Designing a minibinder against bacterial NADH-quinone oxidoreductase

How does a small helical protein cover a surface where oily and charged groups lie side by side? That was the problem posed by this site on bacterial NADH-quinone oxidoreductase. Aromatic and aliphatic side chains, which favor burial, sat among lysines, acids and backbone groups that need water or a polar partner.

Our target had this sequence: MKIQEFIEILKSKSKFPFEVQQHSEKRVYIRIARENLKDIAIVIFKEMNAKFSIASGVHIREGFEVLYHFTFDKDKFICTVRTLAPHDDPKLDSLVSIIPGATWIEREIYDILGVQFLGHPNLKRLVKAEFLGEKEFPFRKDFNIKKFKEDHGLAPKISFIQPVEQTVKKSK

The 66-residue, three-helix binder began as: SERDFREILMQLFLAFHENMEDKDKLRKIRSISKSLLKAMKKEGASEELIQNAKHFIRMVEIELSD

Co-folded model of the target and the binder:
Amino acid sequence: MKIQEFIEILKSKSKFPFEVQQHSEKRVYIRIARENLKDIAIVIFKEMNAKFSIASGVHIREGFEVLYHFTFDKDKFICTVRTLAPHDDPKLDSLVSIIPGATWIEREIYDILGVQFLGHPNLKRLVKAEFLGEKEFPFRKDFNIKKFKEDHGLAPKISFIQPVEQTVKKSK
Amino acid sequence: SERDFREILMQLFLAFHENMEDKDKLRKIRSISKSLLKAMKKEGASEELIQNAKHFIRMVEIELSD
């Protein structure tokens, strides 16, 4: 299935408007109003069997844009669904009921940008989760994030609010 | 920890997004992401996070394919 065929199928299955921007033969962007986000995610993930990879968020002039990234592995293209949570009402319906793999990344976007994901099972602030979810694993070997970043030339911090700078250089 | 793995995966996605037209950087991102996935499996990260990493690696491979 090529992206143009995907768009036609998506239009035939969707009873709501969305905008399409095809960037290449490998990437298509779908922009949709937040009230239709859950419905289009059902079509893409459940009916069309896309794989969910990750979500991201960015603070733009109009509000908070949240992007859900899907792959069609066999068809070799990426579909990104974009939606806007306005500044004055920064809320989206959670996709976790459809896509369990979105659970942690929606929480991270909430913690970083303040976008609320309505119906998310664990959206309370991390204070309680830090007491319970960070219980010690006394015999577990600790992954060293700082060393991993240094070994691979990754920057020590990330920012979802600004474009990632070229920080991976001249590491020696 | 699971939180550390999440942070690195998010960082790799941002690097991917910034470098989609640079195949040498994409090959490096793919290599790093595979190392991350190996570390996730060794430490018993959640199945959801392992699947996220696998699917992200597929995103990078799609961009690298001819």

Every structure and every shift in binding here came from computation, with nothing measured.

In the starting model, the binder's first helix reached from target I54 and W104 to I145 and I158. Its second met target F143 and F148, and its third lay along the strands carrying target S53, T71 and I78. A script chose the changes, and each mutant was built on the best design so far, the incumbent, and compared with it.

1. The binder bearing S1Y/L49N was predicted to underperform the incumbent badly. L49, in the third helix, had rested against target W104, while S1 at the chain's tip only grazed target F143. The mutant could not be placed reliably. Putting a polar amide against an indole ring plausibly cost hydrophobic contact, though the tyrosine may have contributed.

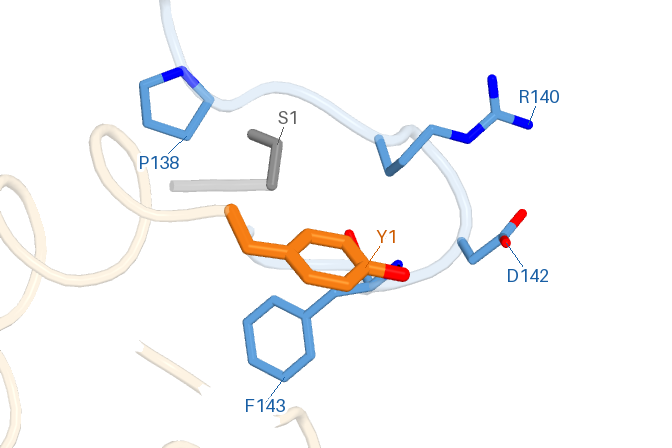
S1Y near target R140, D142 and F143, with the old side chain gray, the new one orange and target residues blue. The close-ups each come from a single predicted structure, whose polar contacts are dashed; only those that persist from model to model count as bonds in the text.

2. What happened to predicted binding with E7D/K25Y was that it fell steeply. The shorter acid in the first helix still touched target I145 and paired with K149, and position 25 in the second helix had no lasting contact either way. Elsewhere, binder Q11 lost its hydrogen bond to target K149 and binder S35 left target F148, but these modest shifts hardly explained the fall.

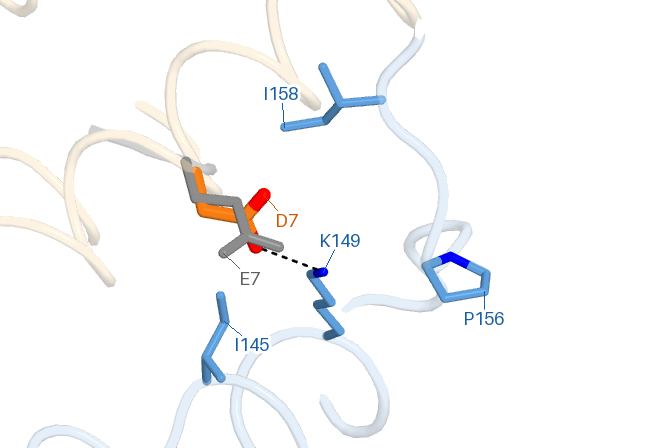
E7D beside target I145, K149 and I158.

3. Given M10F/F13R, the binder was expected to bind far less readily. In the first helix, M10 had nestled among target W104, I105, E108 and F160, and F13 had covered target I54, S56 and H69. No dependable complex emerged. A rigid ring may not have fitted where methionine could bend, and arginine may have brought a charge that was costly to bury.

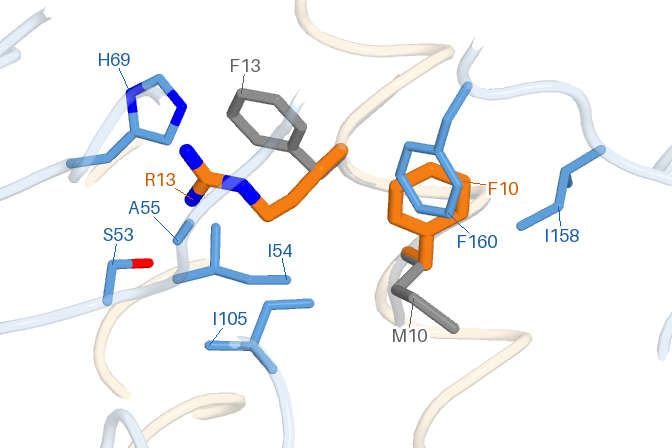
M10F/F13R laid onto the incumbent's pose, near target I54, H69, I105 and F160.

4. The mutant carrying M20W/F56S fell far behind the incumbent in the predictions. The loop tryptophan kept methionine's contact with target R27 and added H23. In the third helix, serine lost the backbone hydrogen bond that F56 had made to target S53. Since serine has the same backbone atoms, the ring may have helped position the helix, although neither change was tested alone.

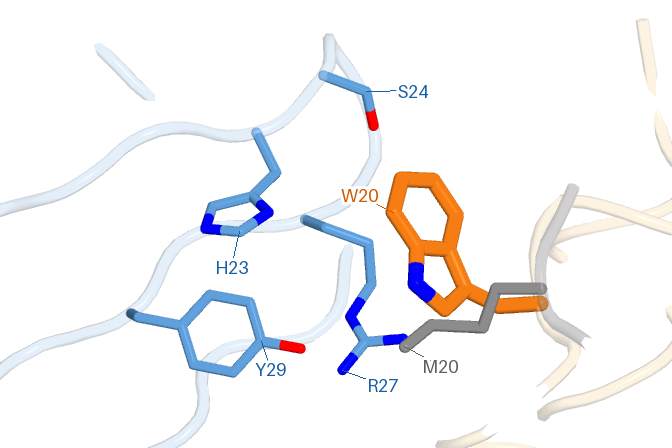
M20W beside target H23, R27 and Y29.

5. With L12E/F13H, computed binding dropped sharply. Both changes lay in the first helix, where L12 had merely brushed target L154 and F13 had lain over target I54, S56 and H69. The model found no convincing placement. Two adjacent polar replacements could have weakened the interface, the binder's own core, or both.

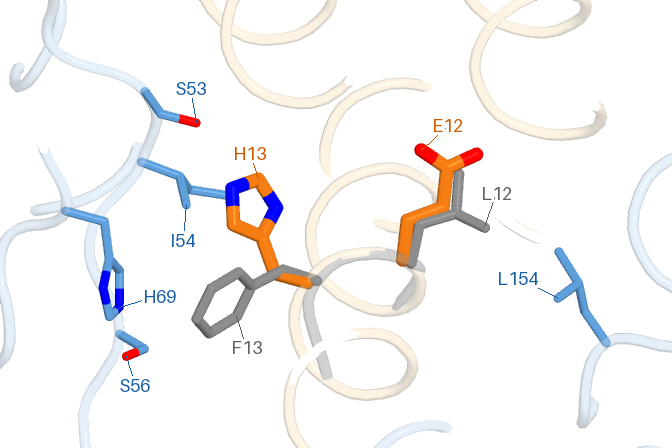
L12E/F13H superimposed on the incumbent's pose, with target I54, S56, H69 and L154.

6. Once it carried L9F/Q11E, the binder was predicted to bind more readily, and it became the incumbent. In the first helix, F9 kept leucine's partners, target I54 and W104, offering them a larger, aromatic surface. E11 traded hydrogen bonds to target K149 and the A155 backbone for a salt bridge with K149. Binder R6 and E21 also gained bridges to target E108 and R27, respectively. Either change could have been responsible.

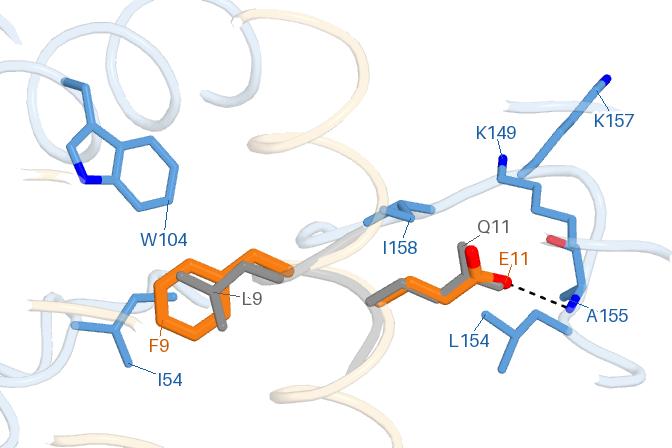
L9F/Q11E among target I54, W104, K149 and I158.

7. The binder bearing R3S/R6L did much worse than the incumbent in the calculations. Position 3, early in the first helix, made no stable contact before or after. L6 still touched target W104 and E108 but could not form arginine's salt bridge to the latter. Binder F9 and M10 also lost W104, and new contacts to that ring from binder E2 and S46 apparently did not compensate.

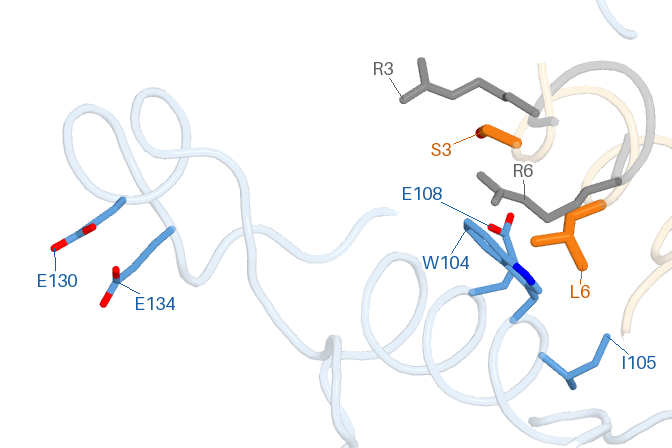
R3S/R6L near target W104, E108 and E130.

8. What I8A/E48D did to predicted binding was to lower it greatly. I8, in the first helix, had fitted against target F143, I145 and F148. The binder shifted, leaving alanine against target V164 and T167, while position 48 in the third helix went from resting on target G101 to skimming it. Alanine was probably too small for that hydrophobic cluster, though the shortened acid may also have mattered.

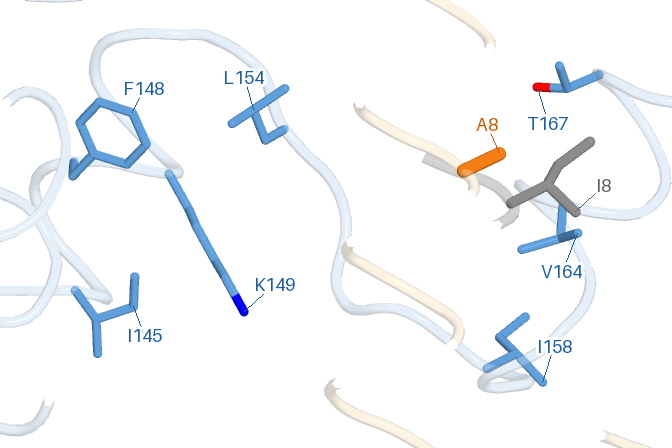
I8A with target I145, F148, V164 and T167.

9. Changed to L49E/E63D, the binder was expected to engage the target much less readily. In the third helix, L49 had met target W104, and E63 had paired with target R27, touched I78 and hydrogen-bonded through its backbone to K26. No trustworthy pose remained. A second polar replacement at 49 suggested that the tryptophan preferred a nonpolar neighbor, but aspartate's shorter reach offered another explanation.

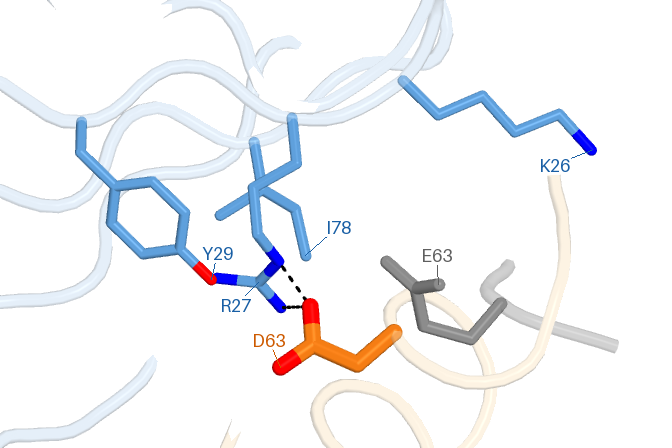
E63D beside target K26, R27 and I78.

10. The binder with I32N/N52K was computed to trail the incumbent by a wide margin. I32, in the second helix, had leaned on target F148, H152 and L154. N52, in the third, had hydrogen-bonded to both target W104 and the S53 backbone. The mutant's placement was uncertain. Presumably asparagine suited the oily patch poorly, or lysine, long and unable to accept a hydrogen bond, could not reproduce that compact link.

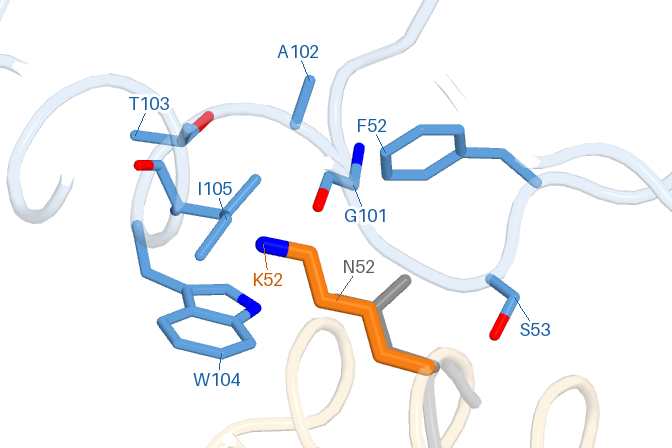
N52K overlaid on the incumbent's pose, near target S53, G101 and W104.

11. With D4E/E11R, predicted binding stayed about where it was, and the incumbent remained. In the first helix, position 4 moved from target I145 to F139. Position 11 gave up its salt bridge and set a positive charge against target K149. That tolerance suggested the bridge was dispensable, unless the longer acid at 4 offset its loss.

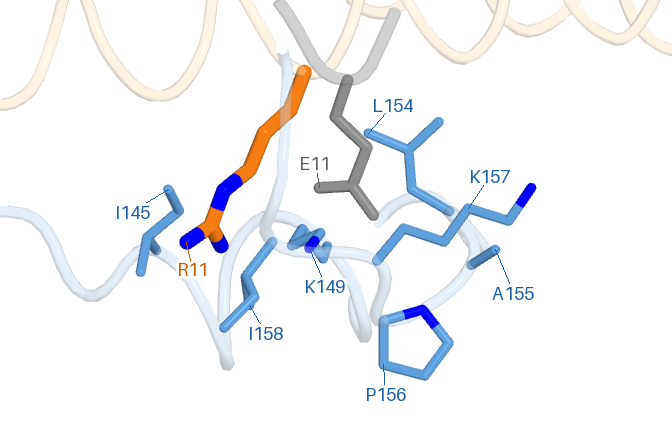
E11R near target I145, K149 and I158.

12. Given A15L/E18G, the binder took to the target more readily in the model, and both changes were carried forward. Neither first-helix position had held a steady contact. Now L15 reached target I158 and binder L14 gained target F160, while G18 stayed unengaged. A wider hydrophobic contact was the likely benefit, although glycine's share was not separated out.

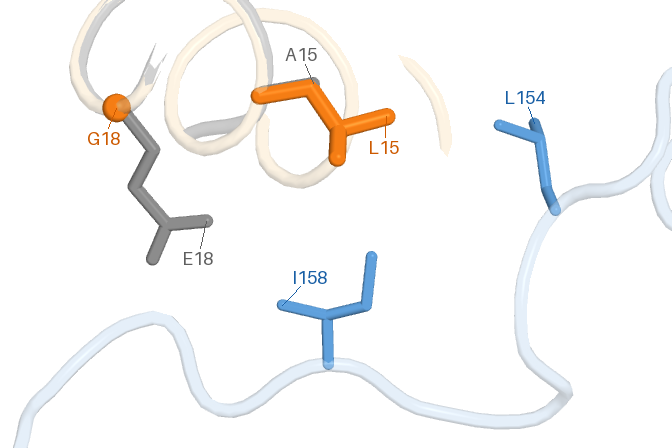
A15L/E18G with target L154 and I158.

13. The mutant bearing E21H/E63A was predicted to underperform the incumbent severely. E21 in the loop and E63 in the third helix had both formed salt bridges with target R27. Without them, the model could not settle on a complex. Removing both acids probably left that arginine without a countercharge, and alanine also offered less surface to target I78.

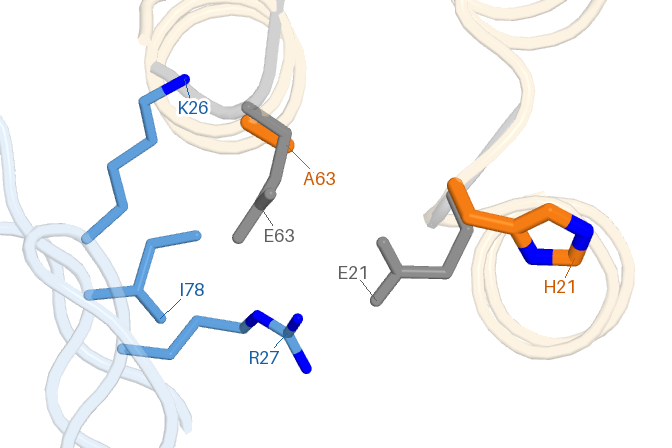
E21H/E63A placed on the incumbent's pose, beside target K26, R27 and I78.

14. What happened with F13H/F56W was a large fall in computed binding. In the first helix, H13 kept target I54 and H69 but lost S56. In the third, W56 touched target I54 but lacked the earlier backbone bond to target S53. Histidine's polarity or tryptophan's bulk may have disturbed the fit along the strands, where binder N52 also lost its packing against target S53.

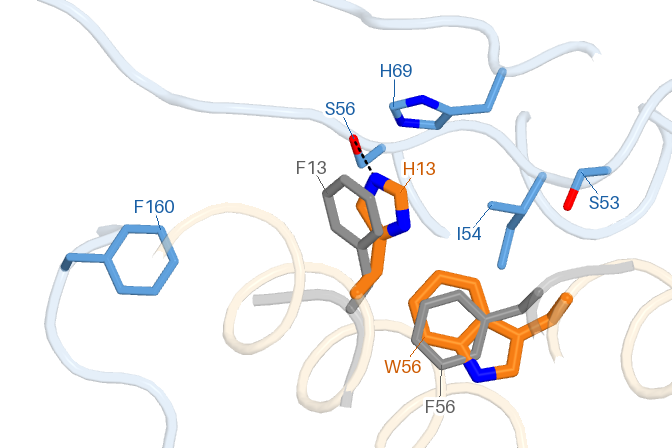
F13H/F56W against target S53, I54, S56 and H69.

15. Carrying E7W/M59Q, the binder was expected to bind far less readily. In the first helix, W7 met target I112 in place of I145 and the K149 salt bridge. In the third, methionine had covered target S53, H69, T71 and I78; glutamine hydrogen-bonded to S53 and T71 but lost H69. New hydrogen bonds must repay the cost of shedding water, and perhaps these did not, though the lost bridge confounded that reading.

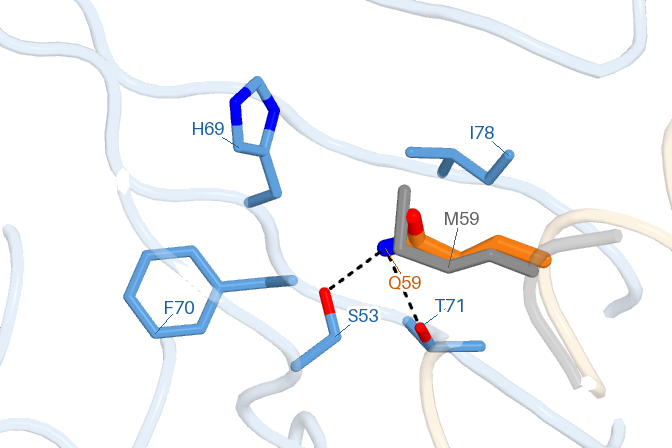
M59Q among target S53, H69, T71 and I78.

16. The binder bearing F13L/L14V came out far below the incumbent in the predictions. Both first-helix residues stayed hydrophobic but shrank. L13 held target I54 and S56 without reaching H69, and V14 lost leucine's contacts with target I158, S159 and F160. Binder M10 also parted from target F160. Oily character alone seemed insufficient here without the reach to match.

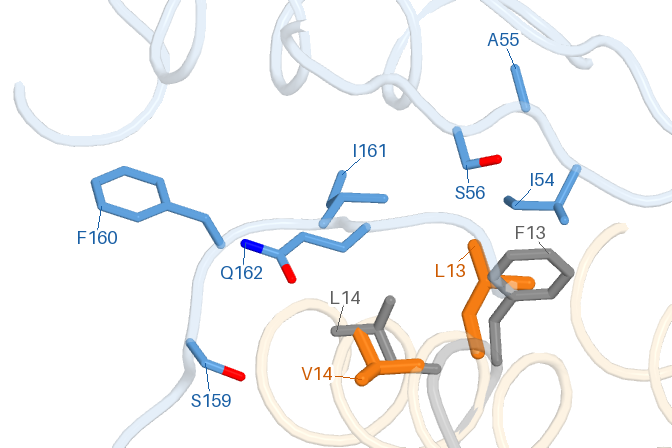
F13L/L14V near target I54, S56, S159 and F160.

17. With E48I/R58S, predicted binding went up, and this mutant became the incumbent. In the third helix, isoleucine rested on target G101 as glutamate had, while serine only grazed target D73, giving up arginine's packing and its hydrogen bond to that backbone. A nonpolar side chain may have been easier to bury against glycine, but the contacts did not clearly explain the gain.

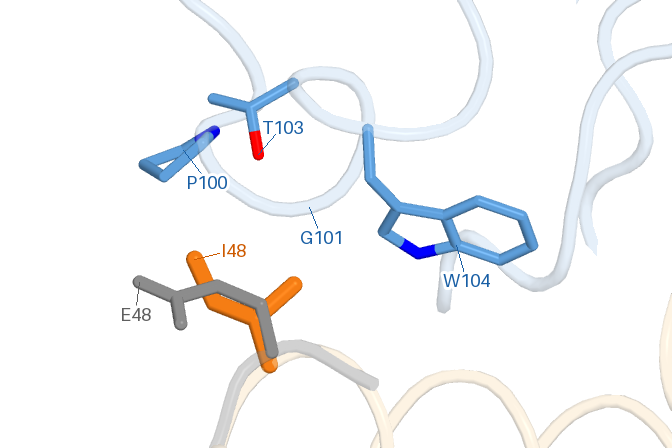
E48I beside target P100, G101 and W104.

18. Given E7R/N52D, the binder was predicted to bind much less readily. E7, in the first helix, had paired with target K149, and N52, in the third, had linked target S53 and W104. No reliable arrangement was found. Arginine may have been repelled by the lysine, while aspartate, despite its similar shape, lacked the amide needed to donate a hydrogen bond to a backbone carbonyl.

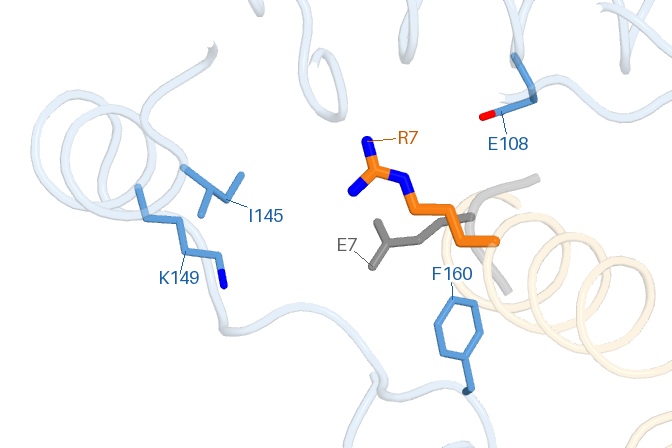
E7R with target E108, I145, K149 and F160.

The best design therefore combined L9F/Q11E, A15L/E18G and E48I/R58S. It was predicted to bind far better than the start, with a confidently modelled interface, and it read: SERDFREIFMELFLLFHGNMEDKDKLRKIRSISKSLLKAMKKEGASEILIQNAKHFISMVEIELSD

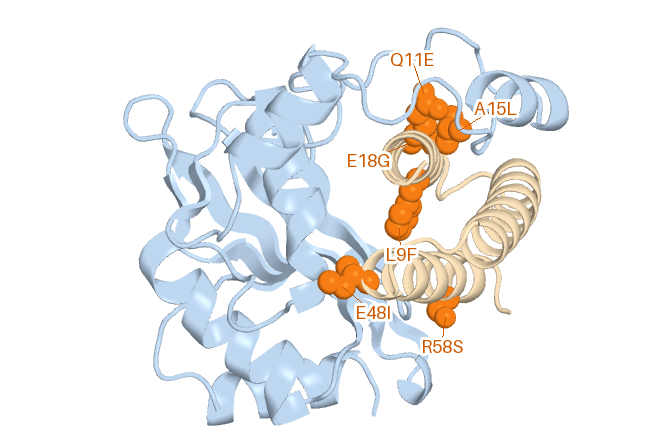
The final complex, with the target pale blue, the binder pale orange and side chains that differ from the start as orange spheres.

So what did this target want? The predictions favored a first helix with substantial hydrophobic side chains: binder I8 against target F143, I145 and F148, binder F9 and M10 against target W104, and binder F13 across target I54, S56 and H69. Leucines at 14 and 15 accompanied the better designs, although their contacts did not persist in the final model. Elsewhere the favored binder set I32 against target F148, I48 against target G101, L49 against target W104 and M59 over the strands, and it retained F56.

Among polar groups, the predictions favored binder N52 linking target S53 and W104, binder R6 facing target E108, binder E7 facing target K149, and glutamates at 21 and 63 around target R27. The charge at binder position 11 seemed negotiable. They disfavored mutants that shrank the central hydrophobic residues or made them polar, replaced the linking asparagine, or removed those favored charge pairs. Because the changes always came in twos, each preference for a single position remained an inference.